Researcher: Which surface of the CRS1/YhbY domain protein from Candidatus Kinetoplastibacterium does this nanobody cover? I have the two starting sequences.

Target: MYNTKNTETKNQKHNKLKITSHKLKPIVTISYKGFTLPVHKEIDVALKAHELIKIKINKKEKIEREEIINKICNDLNCTLIKSIGRIIVIYRENIE

Starting nanobody: QVKLEESGGGLVQAGGSLRLSCAASGSVSRILIVGWFRQAPGKEREFVADIFLKDGRIYYADSVKGRFTIYRDNYKNTVYLQMNSLKPEDTAVYYCNAILRGTFEEYWGQGTQVTVSS

The predicted pose of the binder on its target:
Amino acid sequence: MYNTKNTETKNQKHNKLKITSHKLKPIVTISYKGFTLPVHKEIDVALKAHELIKIKINKKEKIEREEIINKICNDLNCTLIKSIGRIIVIYRENIE
Amino acid sequence: QVKLEESGGGLVQAGGSLRLSCAASGSVSRILIVGWFRQAPGKEREFVADIFLKDGRIYYADSVKGRFTIYRDNYKNTVYLQMNSLKPEDTAVYYCNAILRGTFEEYWGQGTQVTVSS
């Protein structure tokens, strides 16, 4: 007997968050100056407050955006949920 | 290990109102998002509304915006869907859904029937 509550695939789980995250408004915008120390702090504060946030990255080149995304996720220990164009959604659970 | 129980469905005339309740039990502190979905006969299940329990962010499907209101009662671990100005096309089985932190595990209620007659 399958436990339907736990049988959803990873893609199905991301699709549910993807639908919800679609309506989010960007809380943080990364300017042409890139992932600076003030931006790092701003994102950390937003993750602590909201856990799931949308960020806009104002870089034209995809490879530059990917580099910033990787640095954010590594430095802040967060998970990339969605990436479309200049918009990403990231998640970090707060330990209570 | 979350259990969801919907209630409040029924038969109502067009233009009327109903309030659905979704009572959560079990590991309720692990819930990130509670939402309402609906499924009419022969159609795919569709999103209606959701609420983030951490910060209170709320989202609605365009088809219900302005008519439906989702809200929670923190003391009862219950999320409500107030449905006003009901239309025959709102007729469906309404499901409560919860998504948990971390694993994004998903739990569904059994559903409650809403029937809107013209």
């Amino acid at each position: 007997m399958y436990n339907t509550k736990n049988t959803e695939t990873k893609n199905q789980k991301h699709n549910k968050l993807k639908i919800t995250s679609h309506k989010l408004k960007p809380i943080v915008t990364i300017s042409y100056k890139g992932f600076t120390l003030p931006v790092h702090k701003e994102i950390d504060v937003a993750l602590k407050a909201h856990e799931l946030i949308k960020i806009k990255i104002n870089k034209k080149e995809k490879i530059e955006r990917e580099e910033i995304i990787n640095k954010i996720c590594n430095d802040l220990n967060c998970t990339l949920i969605k990436s479309i164009g200049r918009i990403i959604v990231i998640y970090r659970e707060n330990i209570e | 290990q979350v259990k969801l129980e919907e209630s409040g469905g029924g038969l109502v005339q067009a233009g009327g109102s109903l309030r659905l309740s979704c009572a959560a039990s079990g590991s309720v502190s692990r819930i990130l998002i509670v939402g309402w979905f609906r499924q009419a006969p022969g159609k795919e299940r569709e999103f209606v509304a959701d609420i983030f329990l951490k910060d209170g962010r709320i989202y609605y499907a365009d088809s219900v915006k302005g008519r439906f209101t989702i809200y929670r009662d923190n003391y009862k671990n219950t999320v409500y869907l107030q449905m006003n100005s009901l239309k025959p096309e709102d007729t469906a089985v309404y499901y409560c859904n919860a998504i948990l932190r971390g694993t994004f595990e998903e739990y569904w209620g059994q559903g409650t029937q809403v029937t809107v007659s013209s």

Modeller: It covers a face built from helices, strand edges and loops. The target's K13, K16 and K23 make much of it positively charged. Greasy L17, L52 and Y91 lie among them, and E51 and E93 add negative charge at one side. The structures and the outcomes we discuss are all computed; no experiment has tested any of them.

Researcher: How does the starting binder, our first template, meet that face?

Modeller: In CDR1, binder R30 forms a salt bridge with target E93, while L32 rests on Y91 and I33 on T20. In CDR2, F52 contacts target T20 and L52, D55 hydrogen-bonds to H50, and Y59 lies against K23 and L24. In CDR3, F104 sits among target K13, L17, I81 and Y91, R101 pairs with E51, and E106 with K16.

Researcher: Take CDR1 first: R to H at position 30 together with I to F at position 33. What happens?

Modeller: The variant is expected to reduce affinity strongly, so the template stays. R30 held target E93 and I33 touched T20; with both substitutions the model finds no reliable placement. Histidine's weaker positive charge and phenylalanine's extra bulk may both matter, but the pair cannot separate them.

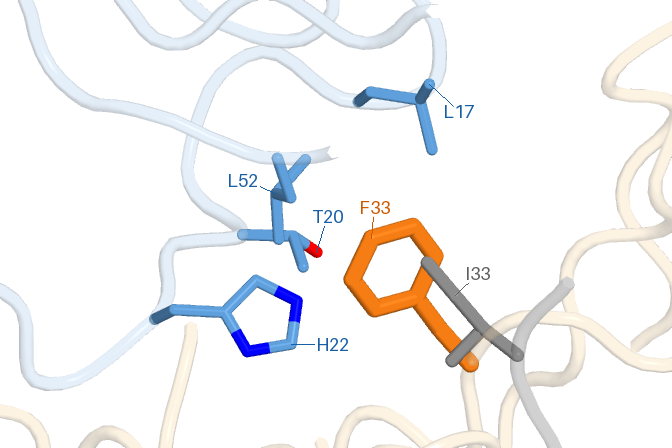
I to F at binder position 33, near target L17, T20, H22 and L52, with the old side chain gray, the new one orange and the target residues blue. The close-ups each come from a single predicted structure, whose polar contacts are dashed; the text counts only contacts that most of the models share.

Researcher: What about D to K at position 50 with Y to K at position 107?

Modeller: That pair is computed to be strongly unfavorable, and the template is kept. D50 makes only slight contact with target T20, and Y107 has no lasting contact, so little is lost directly. No dependable pose remains, though. A likely reason is charge: two added lysines face a surface already rich in lysine.

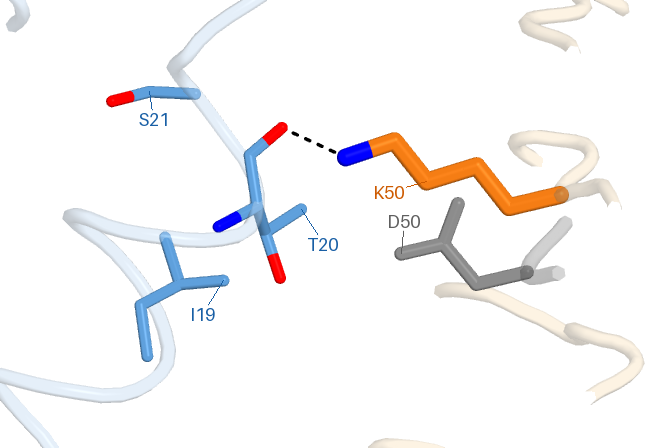
D to K at binder position 50, shown with target I19, T20 and S21.

Researcher: Next, Y to M at position 59 and F to E at position 104.

Modeller: This variant is expected to reduce affinity, and the template does not change. Y59 lay on target K23 and L24, and F104 on K13, L17, I81 and Y91; neither new residue has a trustworthy position. Glutamate puts a charge where an aromatic ring met greasy neighbors, a plausible cause, although the change at 59 may contribute.

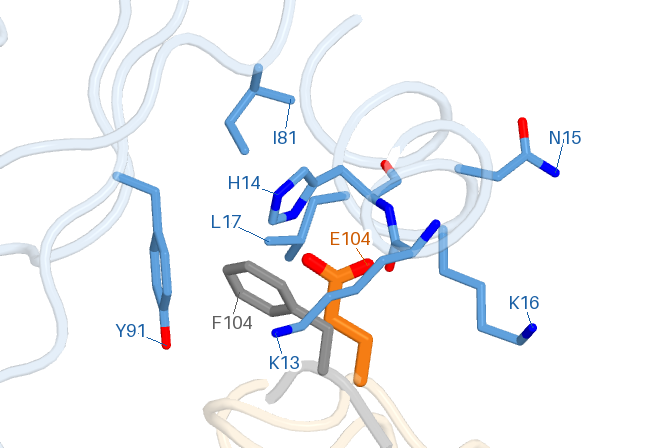
F to E at binder position 104, shown with target K13, H14, N15, K16, L17, I81 and Y91.

Researcher: Suppose position 59 goes from Y to W instead, with R to T at position 30?

Modeller: It is computed to be strongly unfavorable; we keep the template. Threonine cannot form the salt bridge that R30 makes with target E93, and tryptophan is larger than the tyrosine beside K23 and L24. Either could be the trouble, since the predicted complex loses its definition as a whole.

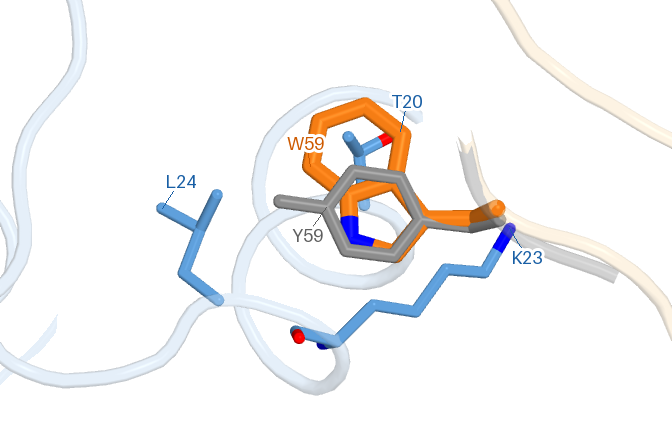
Y to W at binder position 59, shown with target T20, K23 and L24.

Researcher: And D to P at position 55, combined with I to L at position 99?

Modeller: Affinity is expected to fall, so the template stands. D55 hydrogen-bonds to target H50, which a proline side chain cannot do. I99 only grazes K16, and leucine is a similar greasy residue. The lost hydrogen bond is the more obvious suspect, but the model gives no secure pose and the pair leaves the cause open.

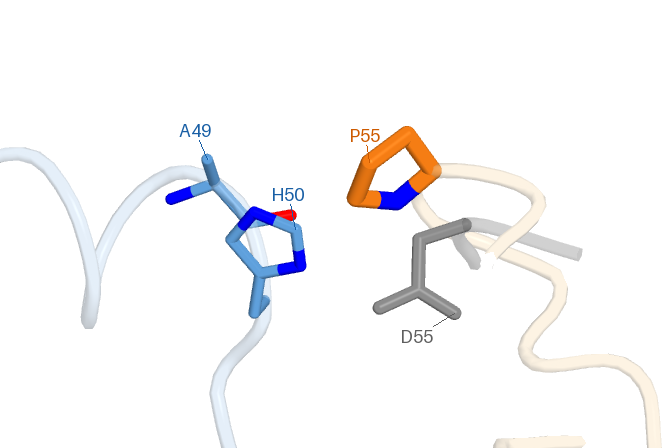
D to P at binder position 55, shown with target A49 and H50.

Researcher: Could greasy replacements work in the loops: I to W at position 33 and F to L at position 104?

Modeller: The two together are expected to reduce affinity strongly, and the template is retained. I33 met target T20, and F104 met K13, L17, I81 and Y91, but the new contacts cannot be placed with confidence. Leucine stays greasy yet lacks the aromatic ring, while tryptophan is much bulkier than isoleucine. Both are possible causes.

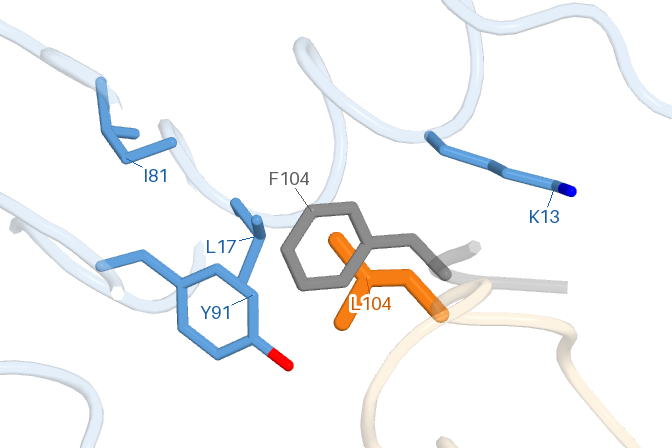
F to L at binder position 104, shown with target K13, L17, I81 and Y91.

Researcher: Now two trims in CDR2: F to V at position 52 and D to G at position 55.

Modeller: They are computed to be strongly unfavorable, leaving the template as it was. F52 covers target T20 and L52, and D55 hydrogen-bonds to H50. Valine offers less surface and glycine has no side chain to bond with, so the loop probably loses grip, in shares we cannot assign. The binding pose becomes uncertain.

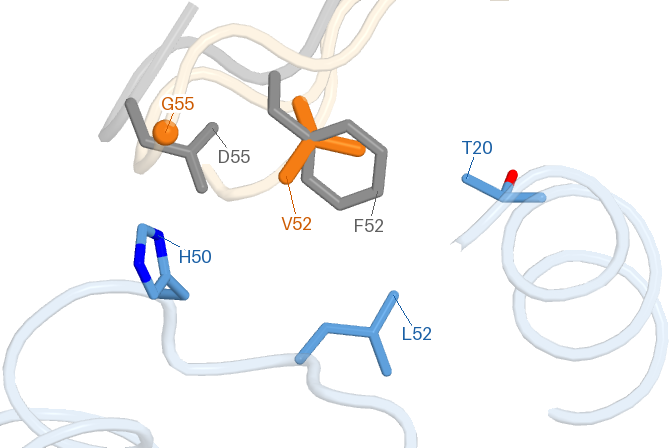
F to V at binder position 52 and D to G at position 55, shown with target T20, H50 and L52.

Researcher: What does F to W at position 104 do by itself?

Modeller: It is expected to reduce affinity strongly, and the template remains. This substitution stands alone, so the effect belongs to it. F104 touches target K13, L17, I81 and Y91; tryptophan is also aromatic but larger, and the model cannot settle it there. Excess size is the likely problem in this arrangement.

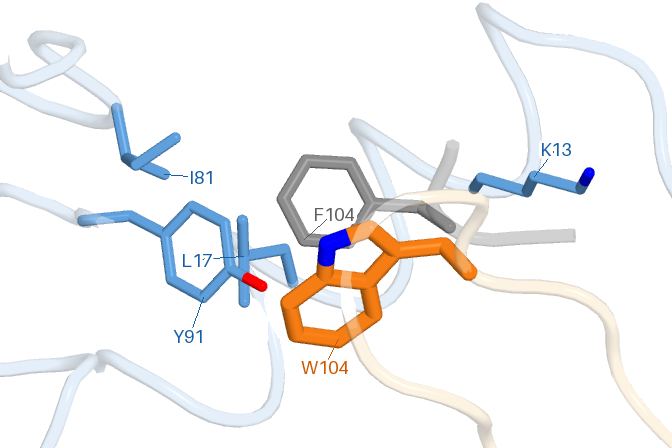
F to W at binder position 104, shown with target K13, L17, I81 and Y91.

Researcher: Then K to M at position 54 and I to D at position 99?

Modeller: The variant is computed to be unfavorable, and the template carries on. K54 lies against target A49, while I99 has slight contact with K16. Methionine removes a positive charge and aspartate adds a negative one. With no well-defined pose, the contacts don't show which change hurts.

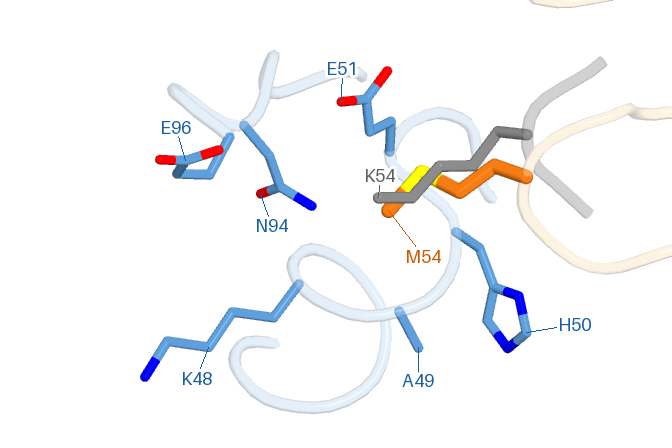
K to M at binder position 54, shown with target K48, A49, H50, E51, N94 and E96.

Researcher: Let me try L to F at position 32 with Y to V at position 59.

Modeller: The pair is expected to enhance affinity strongly, and it becomes the new template. L32 touched only target Y91; F32 reaches E51, L52 and Y91. V59 keeps contact with K23 but gives up L24. Elsewhere, binder D50 gains a salt bridge with K16 as E106 loses its own. The broader aromatic contact at 32 plausibly helps, but the two substitutions are not tested apart.

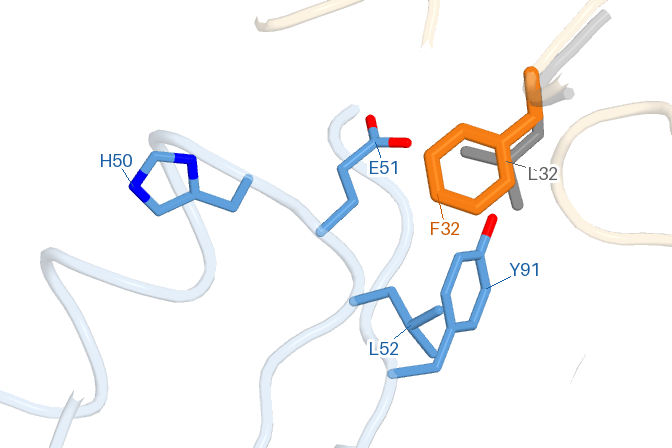
L to F at binder position 32, shown with target H50, E51, L52 and Y91.

Researcher: On that template, what about R to W at position 30?

Modeller: It is expected to reduce affinity, so F32 and V59 carry on without it. R30 forms a salt bridge with target E93, whereas W30 finds no lasting partner. Tryptophan has no charge to offer the glutamate, which is the simplest explanation.

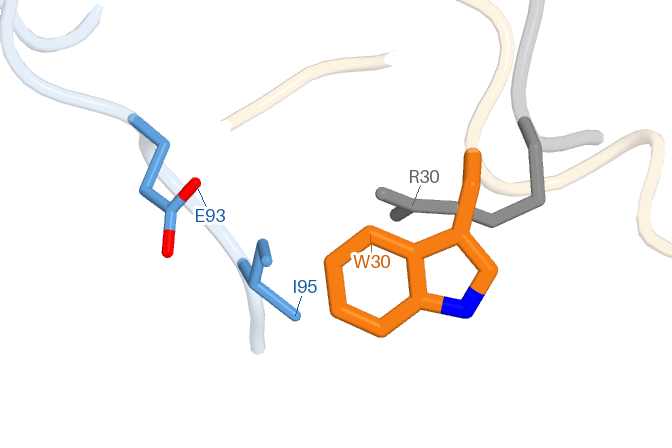
R to W at binder position 30, shown with target E93 and I95.

Researcher: Back to CDR3: G to S at position 102 and F to T at position 104.

Modeller: This variant is computed to be favorable and becomes the template. The binder shifts on the target. The backbone at 102 now hydrogen-bonds to E93 instead of Y91. F104 had covered H14, L17, I81 and Y91; T104 touches N11, and its backbone bonds with that of Q12 and K13. R30 loses its salt bridge with E93, so that link is not essential in the new pose. A small polar residue may suit 104 here, though the paired change leaves credit shared.

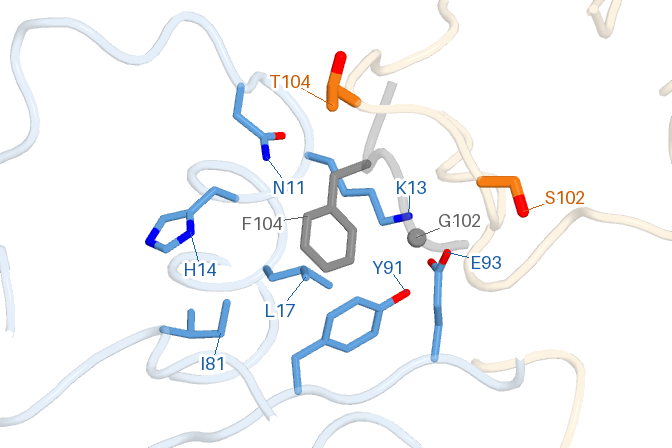
F to T at binder position 104 and G to S at position 102, shown with target N11, K13, H14, L17, I81, Y91 and E93.

Researcher: Would V serve in place of T at position 104?

Modeller: No: the substitution is expected to reduce affinity strongly, and T104 stays in the template. V104 touches target K13 and L17, but the pose shifts again. The contact with N11, the backbone bonds with Q12 and K13, and the D50 salt bridge with K16 all disappear. Valine is close to threonine in size but lacks its hydroxyl, so polarity probably matters here.

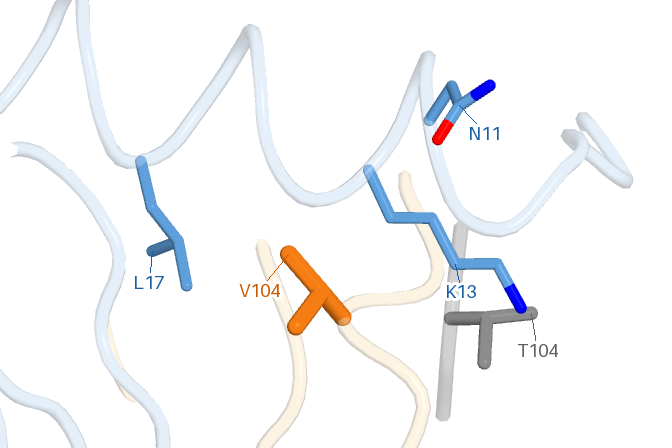
T to V at binder position 104, shown with target N11, K13 and L17.

Researcher: And K to R at position 54?

Modeller: It is computed to be favorable, and R54 joins the template. The K54 side chain hydrogen-bonds to the backbone of target K48. R54 instead forms a salt bridge with E51, hydrogen-bonds to the backbone of N94 and rests against N94. Both residues are positively charged, so the gain likely comes from arginine's ability to make more polar contacts at once.

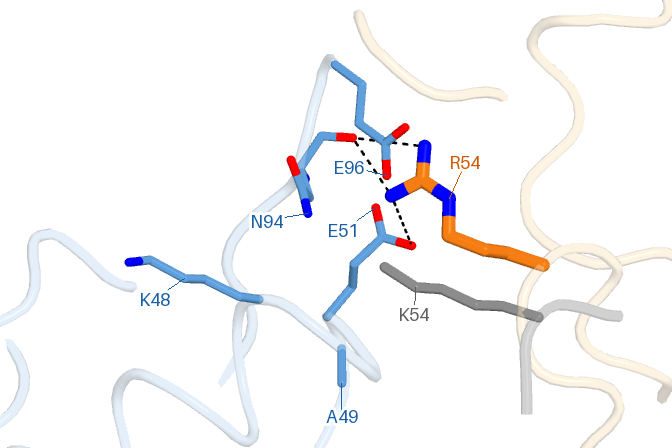
K to R at binder position 54, shown with target K48, A49, E51, N94 and E96.

Researcher: Does S to F at position 102 add useful surface?

Modeller: It adds surface, yet it is expected to reduce affinity strongly; S102 is kept. The backbone hydrogen bond to target E93 survives, and F102 also touches E93 and I95. However, R54 loses its salt bridge with E51 and its bond to the backbone of N94. The bulky ring probably disturbs that neighboring network.

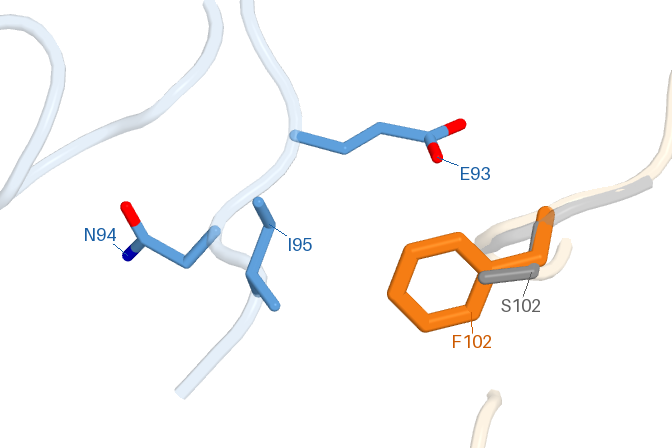
S to F at binder position 102, shown with target E93, N94 and I95.

Researcher: What if F becomes Y at position 32 while E becomes T at position 106?

Modeller: The variant is computed to be unfavorable, so the template keeps F32 and E106. Y32 gains side-chain hydrogen bonds to the backbone of target H50 and L52, but loses contact with L17 and L52 side by side with E51 and Y91, which it retains. T106 makes only glancing contact where E106 lay against Q12 and K16. Losing a negative charge near lysines may hurt, but the tyrosine cannot be cleared.

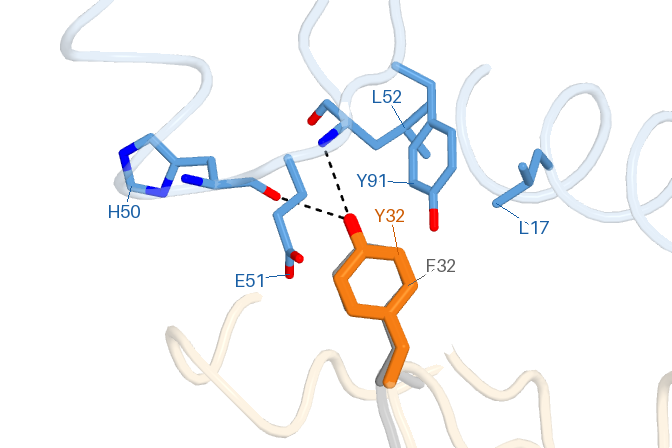
F to Y at binder position 32, shown with target L17, H50, E51, L52 and Y91.

Researcher: And F to Q at position 52?

Modeller: This single substitution is expected to reduce affinity strongly, and F52 remains. F52 covers target T20, L24 and L52; with Q52 the model cannot fix a convincing pose. A polar side chain is probably a poor replacement for an aromatic one beside two leucines.

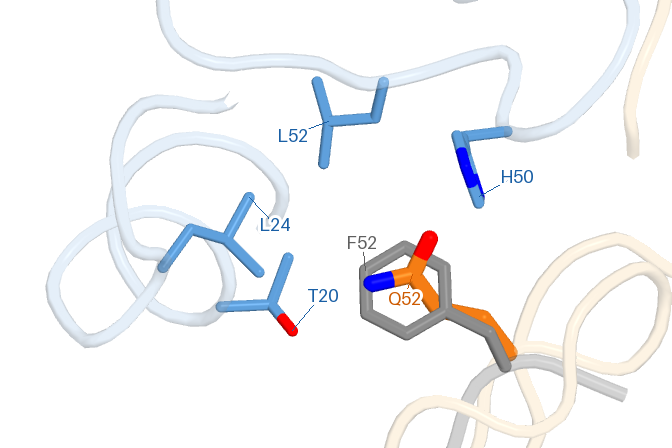
F to Q at binder position 52, shown with target T20, L24, H50 and L52.

Researcher: Which design does that leave us with?

Modeller: The overall best is the template carrying F32, R54, V59, S102 and T104. Its affinity is expected to be much higher than the starting design's, and its modelled interface is well defined.

Final nanobody: QVKLEESGGGLVQAGGSLRLSCAASGSVSRIFIVGWFRQAPGKEREFVADIFLRDGRIVYADSVKGRFTIYRDNYKNTVYLQMNSLKPEDTAVYYCNAILRSTTEEYWGQGTQVTVSS

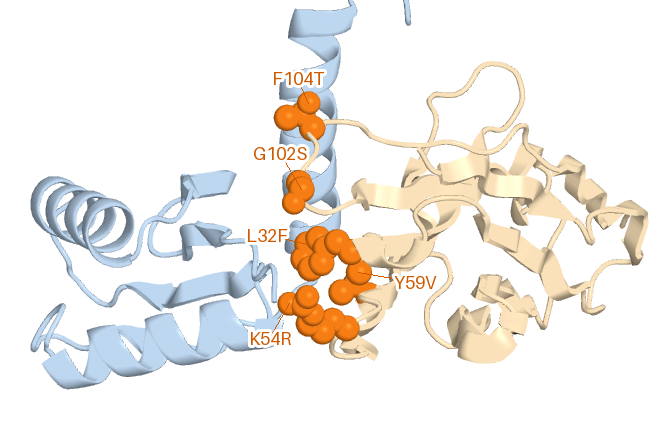
The whole final complex, with the target pale blue, the binder pale orange and the side chains that differ from the start shown as orange spheres.

Researcher: So what does this target want from a binder?

Modeller: The predictions favor an aromatic residue at 52, over target T20, L24 and L52; V, in a pair, and Q, alone, both fare badly. They also favor F at 32, near L17, L52 and Y91, though its gain came alongside V59 and its Y variant alongside T106.

Researcher: And the charged positions?

Modeller: Arginine at 54 has the clearest support, reaching target E51 and N94. Acids suit the lysine-rich side: D50 and E106 both meet K16, and K at 50 or T at 106 did poorly, each within a pair. D55 is worth keeping for its hydrogen bond to H50, with the same caution about paired tests.

Researcher: What should a designer avoid?

Modeller: Avoid bulk at 102, where S is favored over F, and judge 104 by the pose: W fails in the original one, while T is favored over V in the shifted one. V at 59 is compatible with the best design, but its own contribution is unresolved. Larger aromatics at 33 appear only in unfavorable pairs, so I is the safer choice there.